Interviewer: A valine on a target helix, ringed by binder side chains, marks this site on a bacterial polymerase beta nucleotidyltransferase domain-containing protein.

The target sequence is: MKPVLKAYLFGSFARGQANDQSDIDILVELDYSQKIGLGFVQMQLDLEKILKTKVDLVSYDSLSKYIKPHVDSEKQLIYARQIG

The starting minibinder, 82 residues long, is: PSRVERKFEELLRLSRYEANPEAKGERIAQYVVVAFYRGEVTVEERRELFELWKRWVREHGLENEPAIREDVRQIEEILRQQ

Structure prediction before any mutation:
């Protein structure tokens, strides 16, 4: 099981610039005690079924230091475990 | 370049957020599997796409990384079940 602590919308959808051909960029913060591996694929595919659009699922831990500030500045929280 | 090679180049371009080559390699493996399930390659093309990713791994010196070895094992299992 791959526990998600928080999920955020970022990219063109977060900026309000998406069109019908845009992928939905979703950033996730994962419980670091869990192995990431290919189980990540199932979560991306499940989200695609729910949202009916291609999803690009990205983990916060994998972000380069050069991209992180841009993503942080535009991200919008869409899910938080247990409290949201 | 073949249809599968162009697909692999697309996956390389999609892997643009990663901090280091190992993380990029794992992300490409995830995109390879996503392409299988989205139907973006034929059943016959799946093996070729996997071989392209394995070549990229070797070119970047990543074949002995434990996480990459696990990705190899998991994709081999997926291909076996088709």
């Amino acid at each position: 099981m791959k526990p998600v602590l928080k999920a955020y919308l970022f990219g063109s959808f977060a900026r309000g610039q998406a069109n019908d051909q845009s992928d939905i960029d979703i950033l996730v913060e994962l419980d670091y005690s869990q192995k990431i591996g290919l189980g990540f694929v199932q979560m991306q595919l499940d989200l695609e079924k729910i949202l009916k659009t291609k999803v690009d699922l990205v983990s916060y831990d994998s972000l380069s230091k050069y991209i992180k500030p841009h993503v942080d500045s535009e991200k919008q929280l869409i899910y938080a475990r247990q409290i949201g | 370049p073949s249809r599968v090679e162009r697909k692999f180049e697309e996956l390389l371009r999609l892997s643009r957020y990663e901090a280091n080559p190992e993380a990029k390699g794992e992300r490409i493996a995830q995109y390879v599997v996503v392409a299988f399930y989205r139907g973006e390659v034929t059943v016959e093309e799946r093996r070729e796409l996997f071989e392209l990713w394995k070549r990229w791994v070797r070119e970047h010196g990543l074949e002995n990384e434990p996480a990459i070895r696990e990705d190899v094992r998991q994709i081999e299992e997926i291909l076996r079940q088709q």

How do they meet?

Designer: All structures and binding effects here are computed estimates, with no experimental test behind them. That valine, target Val41, lies against Gln30, Val33 and Val34 of the binder's second helix. Binder Arg27, Arg38 and Glu40 form salt bridges with target Asp56, Glu48 and Lys54, respectively, while binder residues 17 to 19 run along the target loop around Ser64.

Interviewer: Each trial is compared with the parent, the best design so far. What does Tyr17Leu/Gln74Glu do?

Designer: It scores far below the parent. Binder Tyr17, in the first helix, rests against target Phe10, Val58, Leu63 and Ile67, while Gln74, in the binder's fourth helix, grazes target Leu38. Leucine offers less surface and glutamate adds charge near a nonpolar residue, but the variant has no reliable pose to show whether either matters.

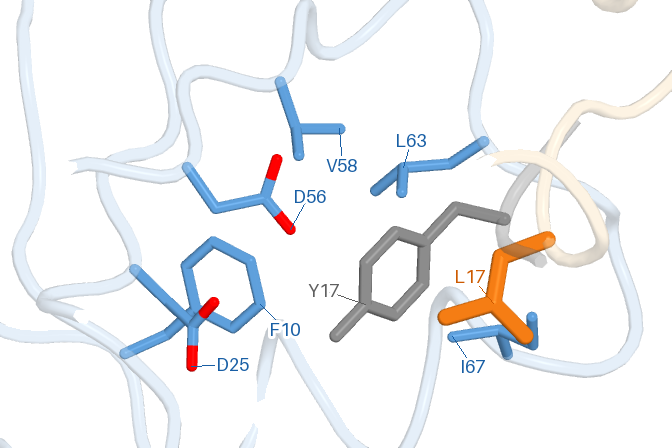
Tyr17Leu is overlaid on the parent's pose near target Phe10, Val58, Leu63 and Ile67, with the old side chain gray, the new one orange and target residues blue. Throughout, dashed lines are the polar contacts of just the one model drawn; only those that persist from model to model count as bonds in the text.

Interviewer: And Tyr17Leu/Ala19Asp?

Designer: Predicted affinity is about the same, so the parent stays. Leu17 keeps the tyrosine's partners, suggesting that this patch can do without an aromatic ring. In the binder's loop, Asp19 trades alanine's backbone hydrogen bond with target Ser62 for a bond to the backbone of Lys65. Binder Arg27 gains packing against target Val58 but loses its hydrogen bond to Gln44.

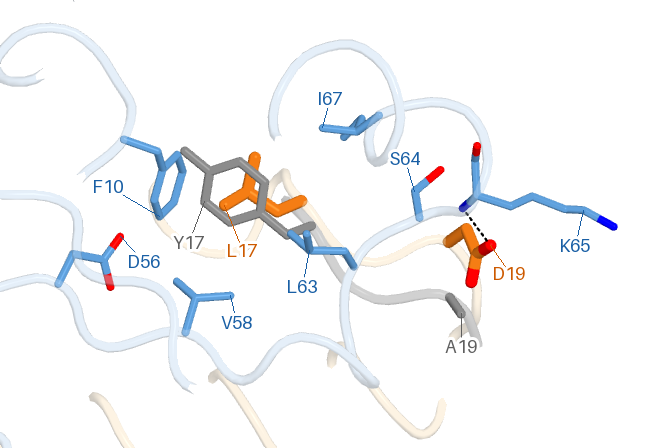
Tyr17Leu/Ala19Asp is shown with target Phe10, Val58, Ser64 and Lys65.

Interviewer: What about Glu18Leu/Val33Phe?

Designer: That pair is expected to reduce affinity sharply. The binder's loop residue Glu18 only brushes target Ser62 and Ser64, whereas Val33 sits against target Leu38 and Val41. Phenylalanine may be too bulky there, though the variant cannot be placed with confidence.

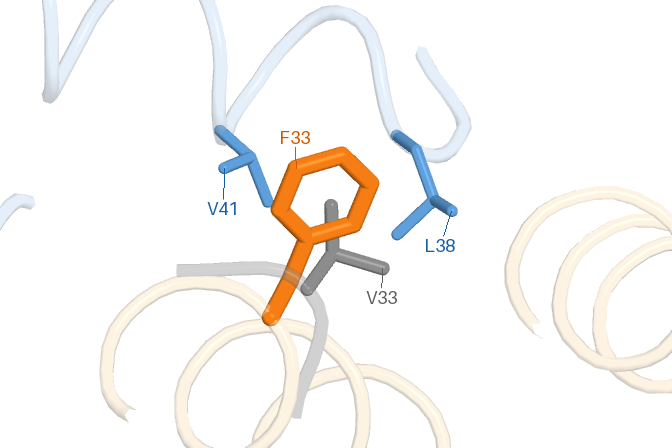
Val33Phe appears beside target Leu38 and Val41.

Interviewer: How does Ala19His/Gln30Met fare?

Designer: Its predicted affinity is much lower. In the parent, Ala19 lies against target Ser64, and Gln30 against target Phe40 and Val41. Histidine might crowd the loop, or methionine might fit the helix poorly; without a dependable pose, I cannot separate them.

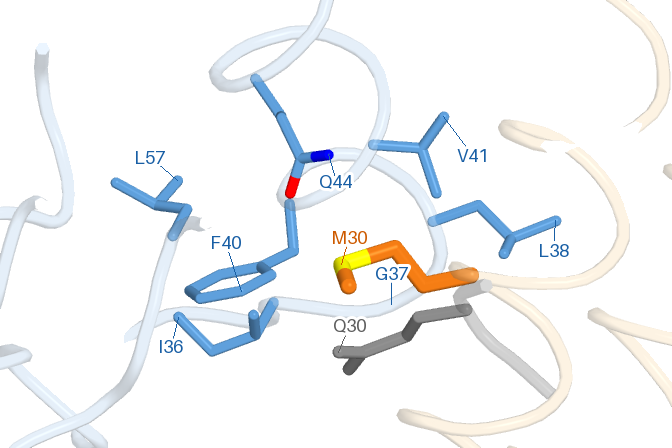
Gln30Met is drawn with target Phe40, Val41 and Gln44.

Interviewer: What happens with Arg16Pro/Glu18Lys?

Designer: It scores far below the parent. Binder Arg16 has only glancing contact with target Ile67, as Glu18 does with the target's serines, and the new contacts are uncertain. Proline lacks a backbone amide hydrogen and could distort the first helix beside Tyr17, although the charge reversal may also contribute.

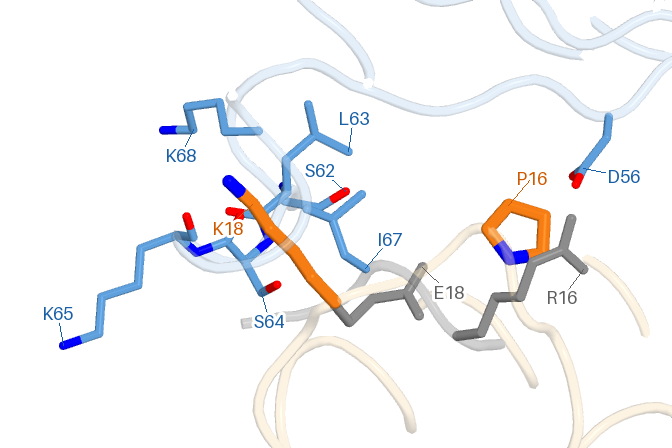
Arg16Pro/Glu18Lys is overlaid on the parent's pose near target Ser62, Ser64, Lys65 and Ile67.

Interviewer: And Gln30Val/Tyr31Leu, in the second helix?

Designer: This pair is expected to enhance affinity, and it becomes the parent. Val30 keeps the contacts with target Phe40 and Val41, and binder Tyr37 now reaches Val41 too. Leu31 gives up tyrosine's hydrogen bond to target Asp56 and merely skims Gln44. A compact, nonpolar valine plausibly suits this hydrophobic patch better than glutamine, but either change could account for the gain.

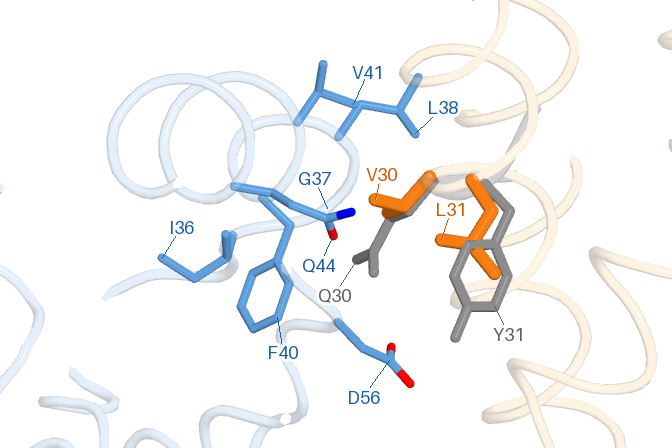
Gln30Val/Tyr31Leu is shown with target Phe40, Val41, Gln44 and Asp56.

Interviewer: What does Val30Ile/Glu40Gln do?

Designer: Predicted affinity is lower than the new parent's. Glutamine cannot keep the salt bridge from the binder's loop residue Glu40 to target Lys54, and isoleucine adds bulk where valine meets target Phe40 and Val41. Either could cost something, but no trustworthy pose emerges.

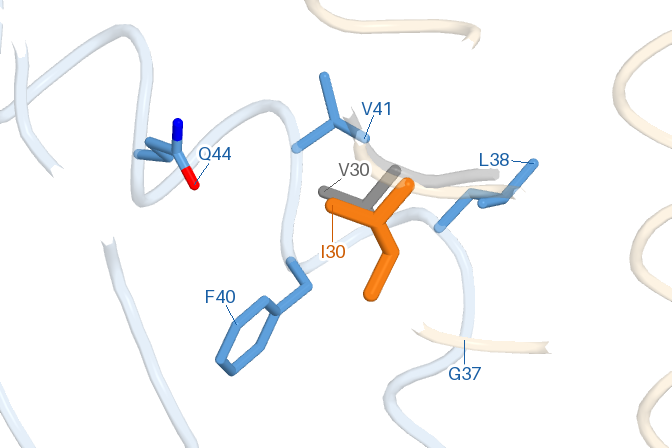
Val30Ile appears near target Leu38, Phe40 and Val41.

Interviewer: How about Glu18Asp/Leu31Phe?

Designer: It scores far below the parent. One change shortens an acid near target Ser62, and the other adds a ring near target Gln44. Both original residues hardly touch the target and the variant's placement is unresolved, so the contacts do not explain this result.

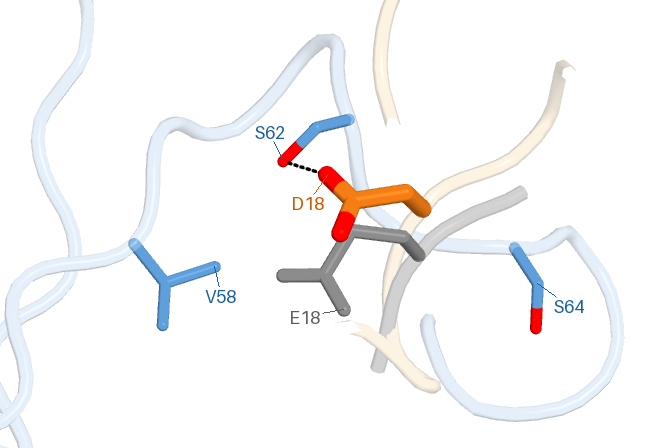
Glu18Asp is drawn with target Val58, Ser62 and Ser64.

Interviewer: And Leu14Glu/Arg27Met?

Designer: Those changes are expected to reduce affinity greatly. Binder Arg27 pairs with target Asp56 and hydrogen-bonds to Gln44 and the Leu57 backbone, interactions methionine cannot reproduce. Binder Leu14 sits at the edge of target Asp23 and Asp56, which could repel a glutamate. Both changes look unsuited to an acidic patch, though there is no reliable pose to confirm it.

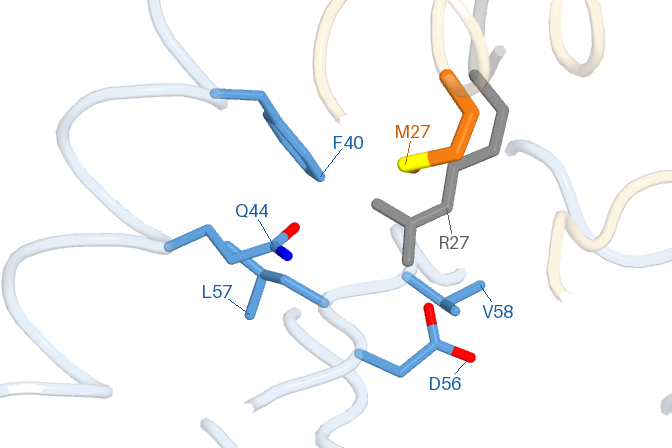
Arg27Met is overlaid on the parent's pose beside target Gln44, Asp56 and Leu57.

Interviewer: What comes of Glu18Met/Gln74Glu?

Designer: It scores above the parent, and both changes carry forward. Met18 packs against target Ser62, which glutamate only brushes, and position 74 keeps its contact with target Leu38. Binder Arg38 gains a hydrogen bond to the target's Val55 backbone, while Tyr17, Ala19 and Arg27 lose interactions with target Leu63, Ser64 and Gln44, respectively. Methionine's flexible, nonpolar chain may help, but its effect is not isolated.

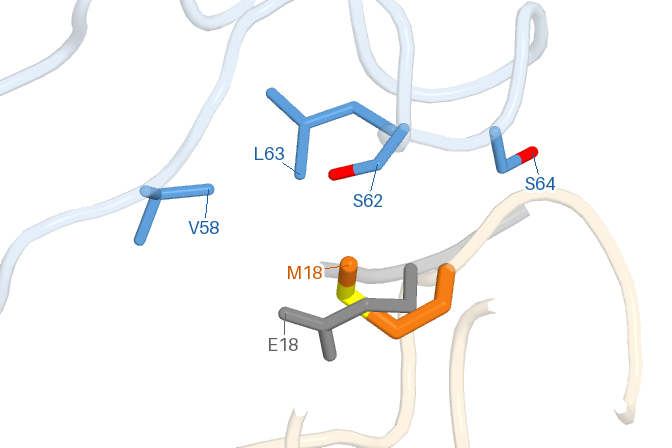
Glu18Met is shown beside target Ser62, Leu63 and Ser64.

Interviewer: What about Val30Glu/Leu31Asn?

Designer: Predicted affinity is far lower. The parent's Leu31 now just grazes target Asp56, while Val30 covers target Phe40 and Val41. Burying a charge on that patch would probably be costly, although the new arrangement is uncertain and asparagine could also weaken the binder's helix.

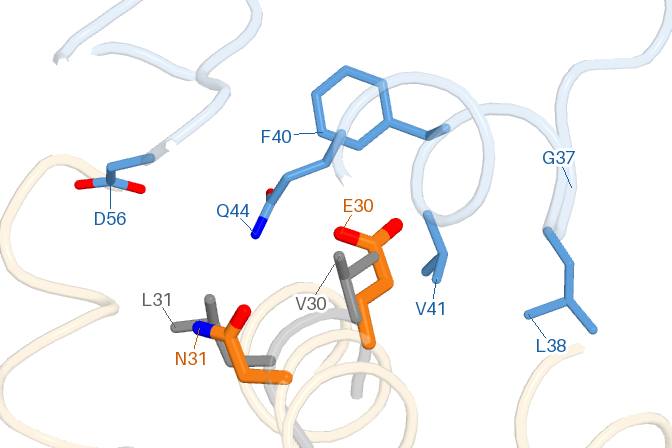
Val30Glu/Leu31Asn appears with target Phe40, Val41 and Asp56.

Interviewer: How does Tyr17Gly/Val34Leu compare?

Designer: It scores below the parent. Gly17 keeps the backbone hydrogen bond to target Ser64 but loses the packing against Ile67. Leu34 extends valine's reach from target Val41 to Gln44 and Leu45 as well. Glycine's missing side chain and greater flexibility may outweigh that, or the wider contact may itself be no benefit.

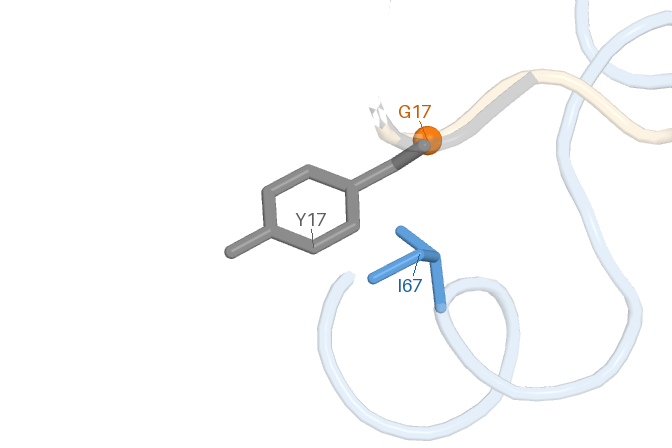
Tyr17Gly is drawn beside target Ile67.

Interviewer: And Ala29Met/Glu74Ile?

Designer: The pair is expected to reduce affinity substantially. Both binder positions border target Leu38, with Ala29 scarcely touching it and Glu74 resting on it. A long methionine or a branched isoleucine might crowd that corner, but the variant lacks a convincing pose.

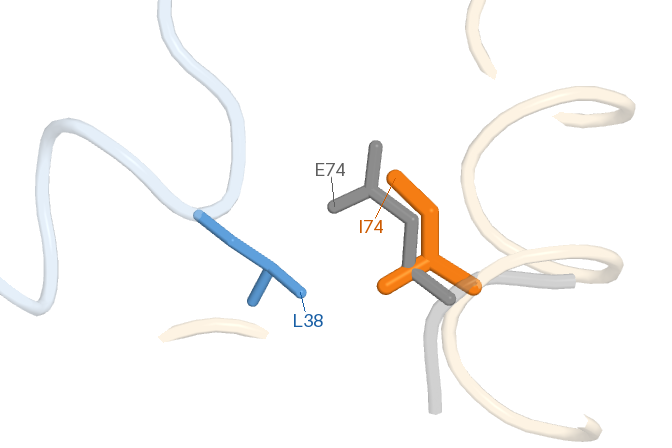
Glu74Ile is shown next to target Leu38.

Interviewer: What does Tyr17Met/Ala19Asp give?

Designer: Predicted affinity is higher, making this the parent. Met17 lies against target Val58 and Leu63 instead of Ile67 and keeps the backbone bond to Ser64. Asp19 replaces alanine's bond to target Ser62 with hydrogen bonds to Ser64 and the Lys65 backbone, while binder Arg27 loses its bond to target Leu57. Aspartate is a good acceptor for such a loop. Yet it brings no gain alongside Leu17 in the earlier trial, so methionine or the intervening changes probably matter.

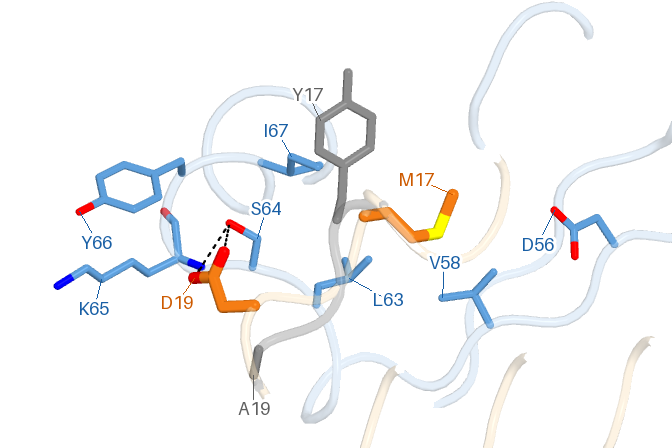
Tyr17Met/Ala19Asp appears with target Val58, Leu63, Ser64 and Lys65.

Interviewer: What about Val30Gln/Leu31Tyr, restoring the starting residues there?

Designer: It scores far below the parent. Tyr31 recovers its hydrogen bond to target Asp56, and binder Arg27 regains bonds to target Gln44 and Leu57. However, Gln30 keeps only target Val41, losing Phe40. Binder Tyr37 and Asp71 come away from target Val41 and Leu38, and Asp19 loses its bond to target Ser64. Packing on this helix seems worth more than the recovered hydrogen bonds.

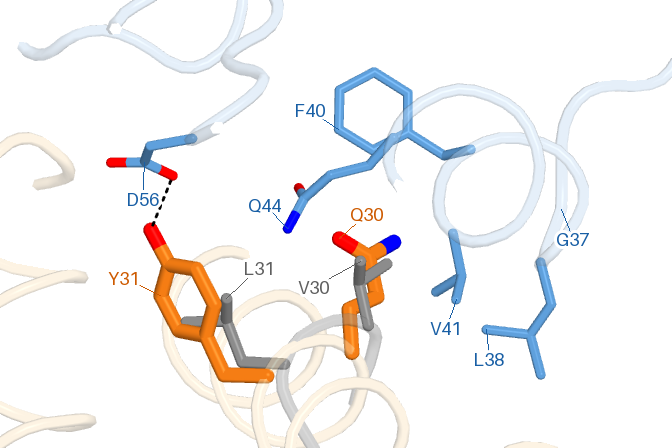
Val30Gln/Leu31Tyr is drawn with target Phe40, Val41, Gln44 and Asp56.

Interviewer: And Arg13Glu/Tyr37Lys?

Designer: Predicted affinity is essentially unchanged, and the parent is retained. Binder position 13 has no consistent target contact in either form. Lys37 meets target Val41 and Leu45 as tyrosine does, presumably through its hydrocarbon stem. Binder Asp19 again loses its bond to target Ser64, suggesting that this bond alone is not decisive.

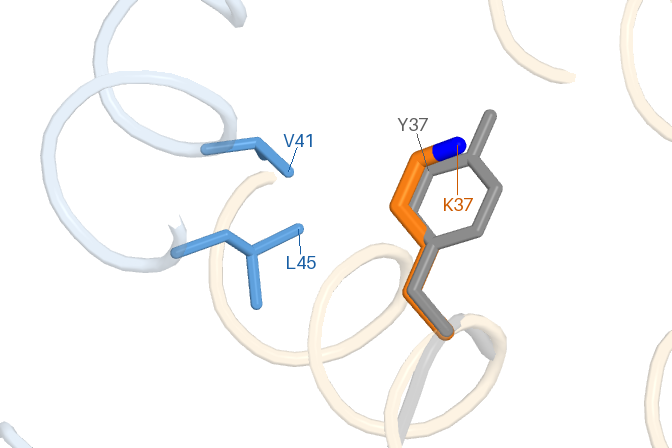
Tyr37Lys is shown against target Val41 and Leu45.

Interviewer: How does Ala23Gly/Val30Gln do?

Designer: It is expected to reduce affinity markedly. Gly23 loses alanine's faint contact with target Ser62 and may loosen the second helix. Gln30 still touches target Phe40 and Val41, but binder Tyr37 and Asp71 again lose target Val41 and Leu38. Those losses recur in both trials restoring glutamine, which implicates position 30 without isolating it.

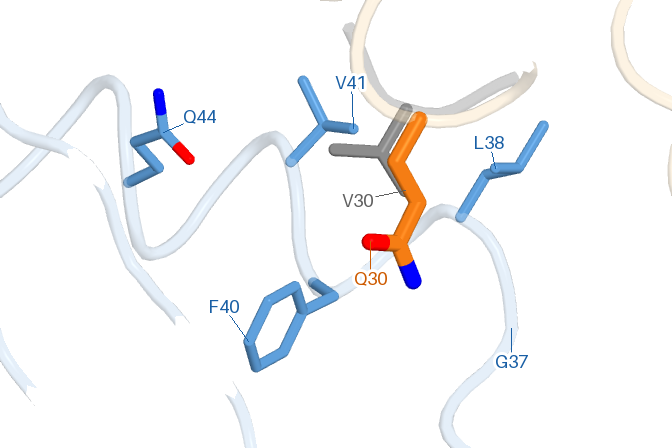
Val30Gln appears beside target Leu38, Phe40 and Val41.

Interviewer: What happens with Arg38His/Asp71Tyr?

Designer: Predicted affinity is much lower. His38 hydrogen-bonds to target Glu48 and still touches Lys54, but lacks arginine's salt bridge to Glu48 and its bond to the Val55 backbone. Tyr71, in the fourth helix, adds target Gly37 to aspartate's contact with Leu38, while binder Ile75 loses Leu38. Binder Tyr37 also loses target Val41, and Asp19 its bond to target Ser64. The shorter, mostly neutral histidine or the bulky tyrosine could be responsible.

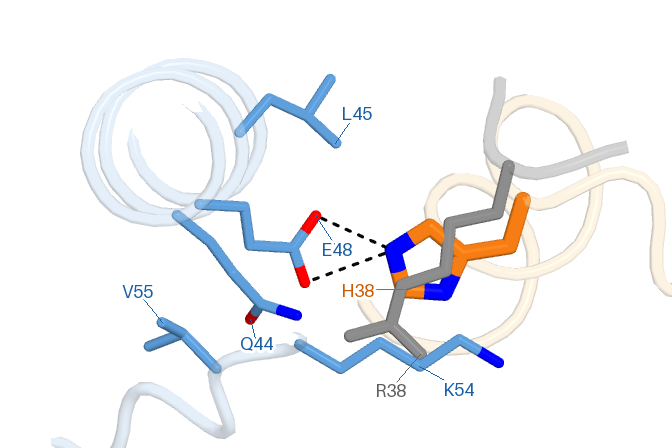
Arg38His is drawn with target Glu48, Lys54 and Val55.

Interviewer: Which design is best overall?

Designer: The one carrying Tyr17Met/Glu18Met/Ala19Asp/Gln30Val/Tyr31Leu/Gln74Glu, which scores far above the start and has a confidently predicted interface.

Its sequence is: PSRVERKFEELLRLSRMMDNPEAKGERIAVLVVVAFYRGEVTVEERRELFELWKRWVREHGLENEPAIREDVREIEEILRQQ

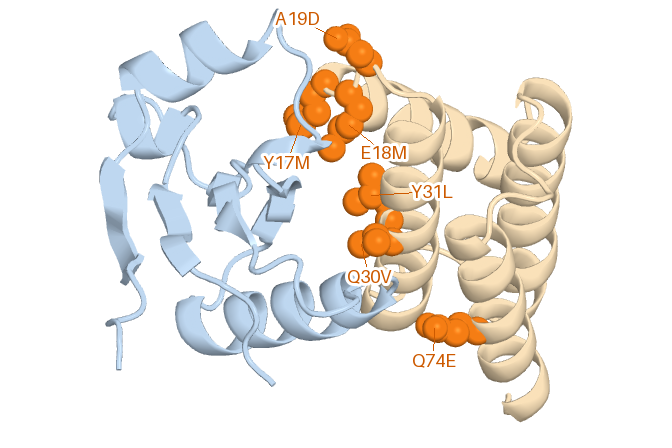
The whole final complex shows the target in pale blue and the binder in pale orange, with side chains that differ from the start as orange spheres.

Interviewer: So what does this target want from a binder?

Designer: The predictions favor compact nonpolar side chains around target Phe40 and Val41, supplied by binder valines 30, 33 and 34, with leucine alongside at 31. Position 37 seems to need enough hydrocarbon to reach target Val41 and Leu45, from either tyrosine or lysine. Binder Asp71, Glu74 and Ile75 cover target Leu38. Along the target's Ser62 to Lys65 loop, the favored combination is flexible methionines at 17 and 18 with a hydrogen-bond acceptor, aspartate, at 19.

They also favor keeping binder Arg27, Arg38 and Glu40 opposite target Asp56, Glu48 and Lys54. They lean against polar residues at binder position 30, extra bulk at 29, 31, 33 or 71, and proline or glycine in the helices flanking the contact loop. Because the changes come in pairs, each of these preferences remains an inference.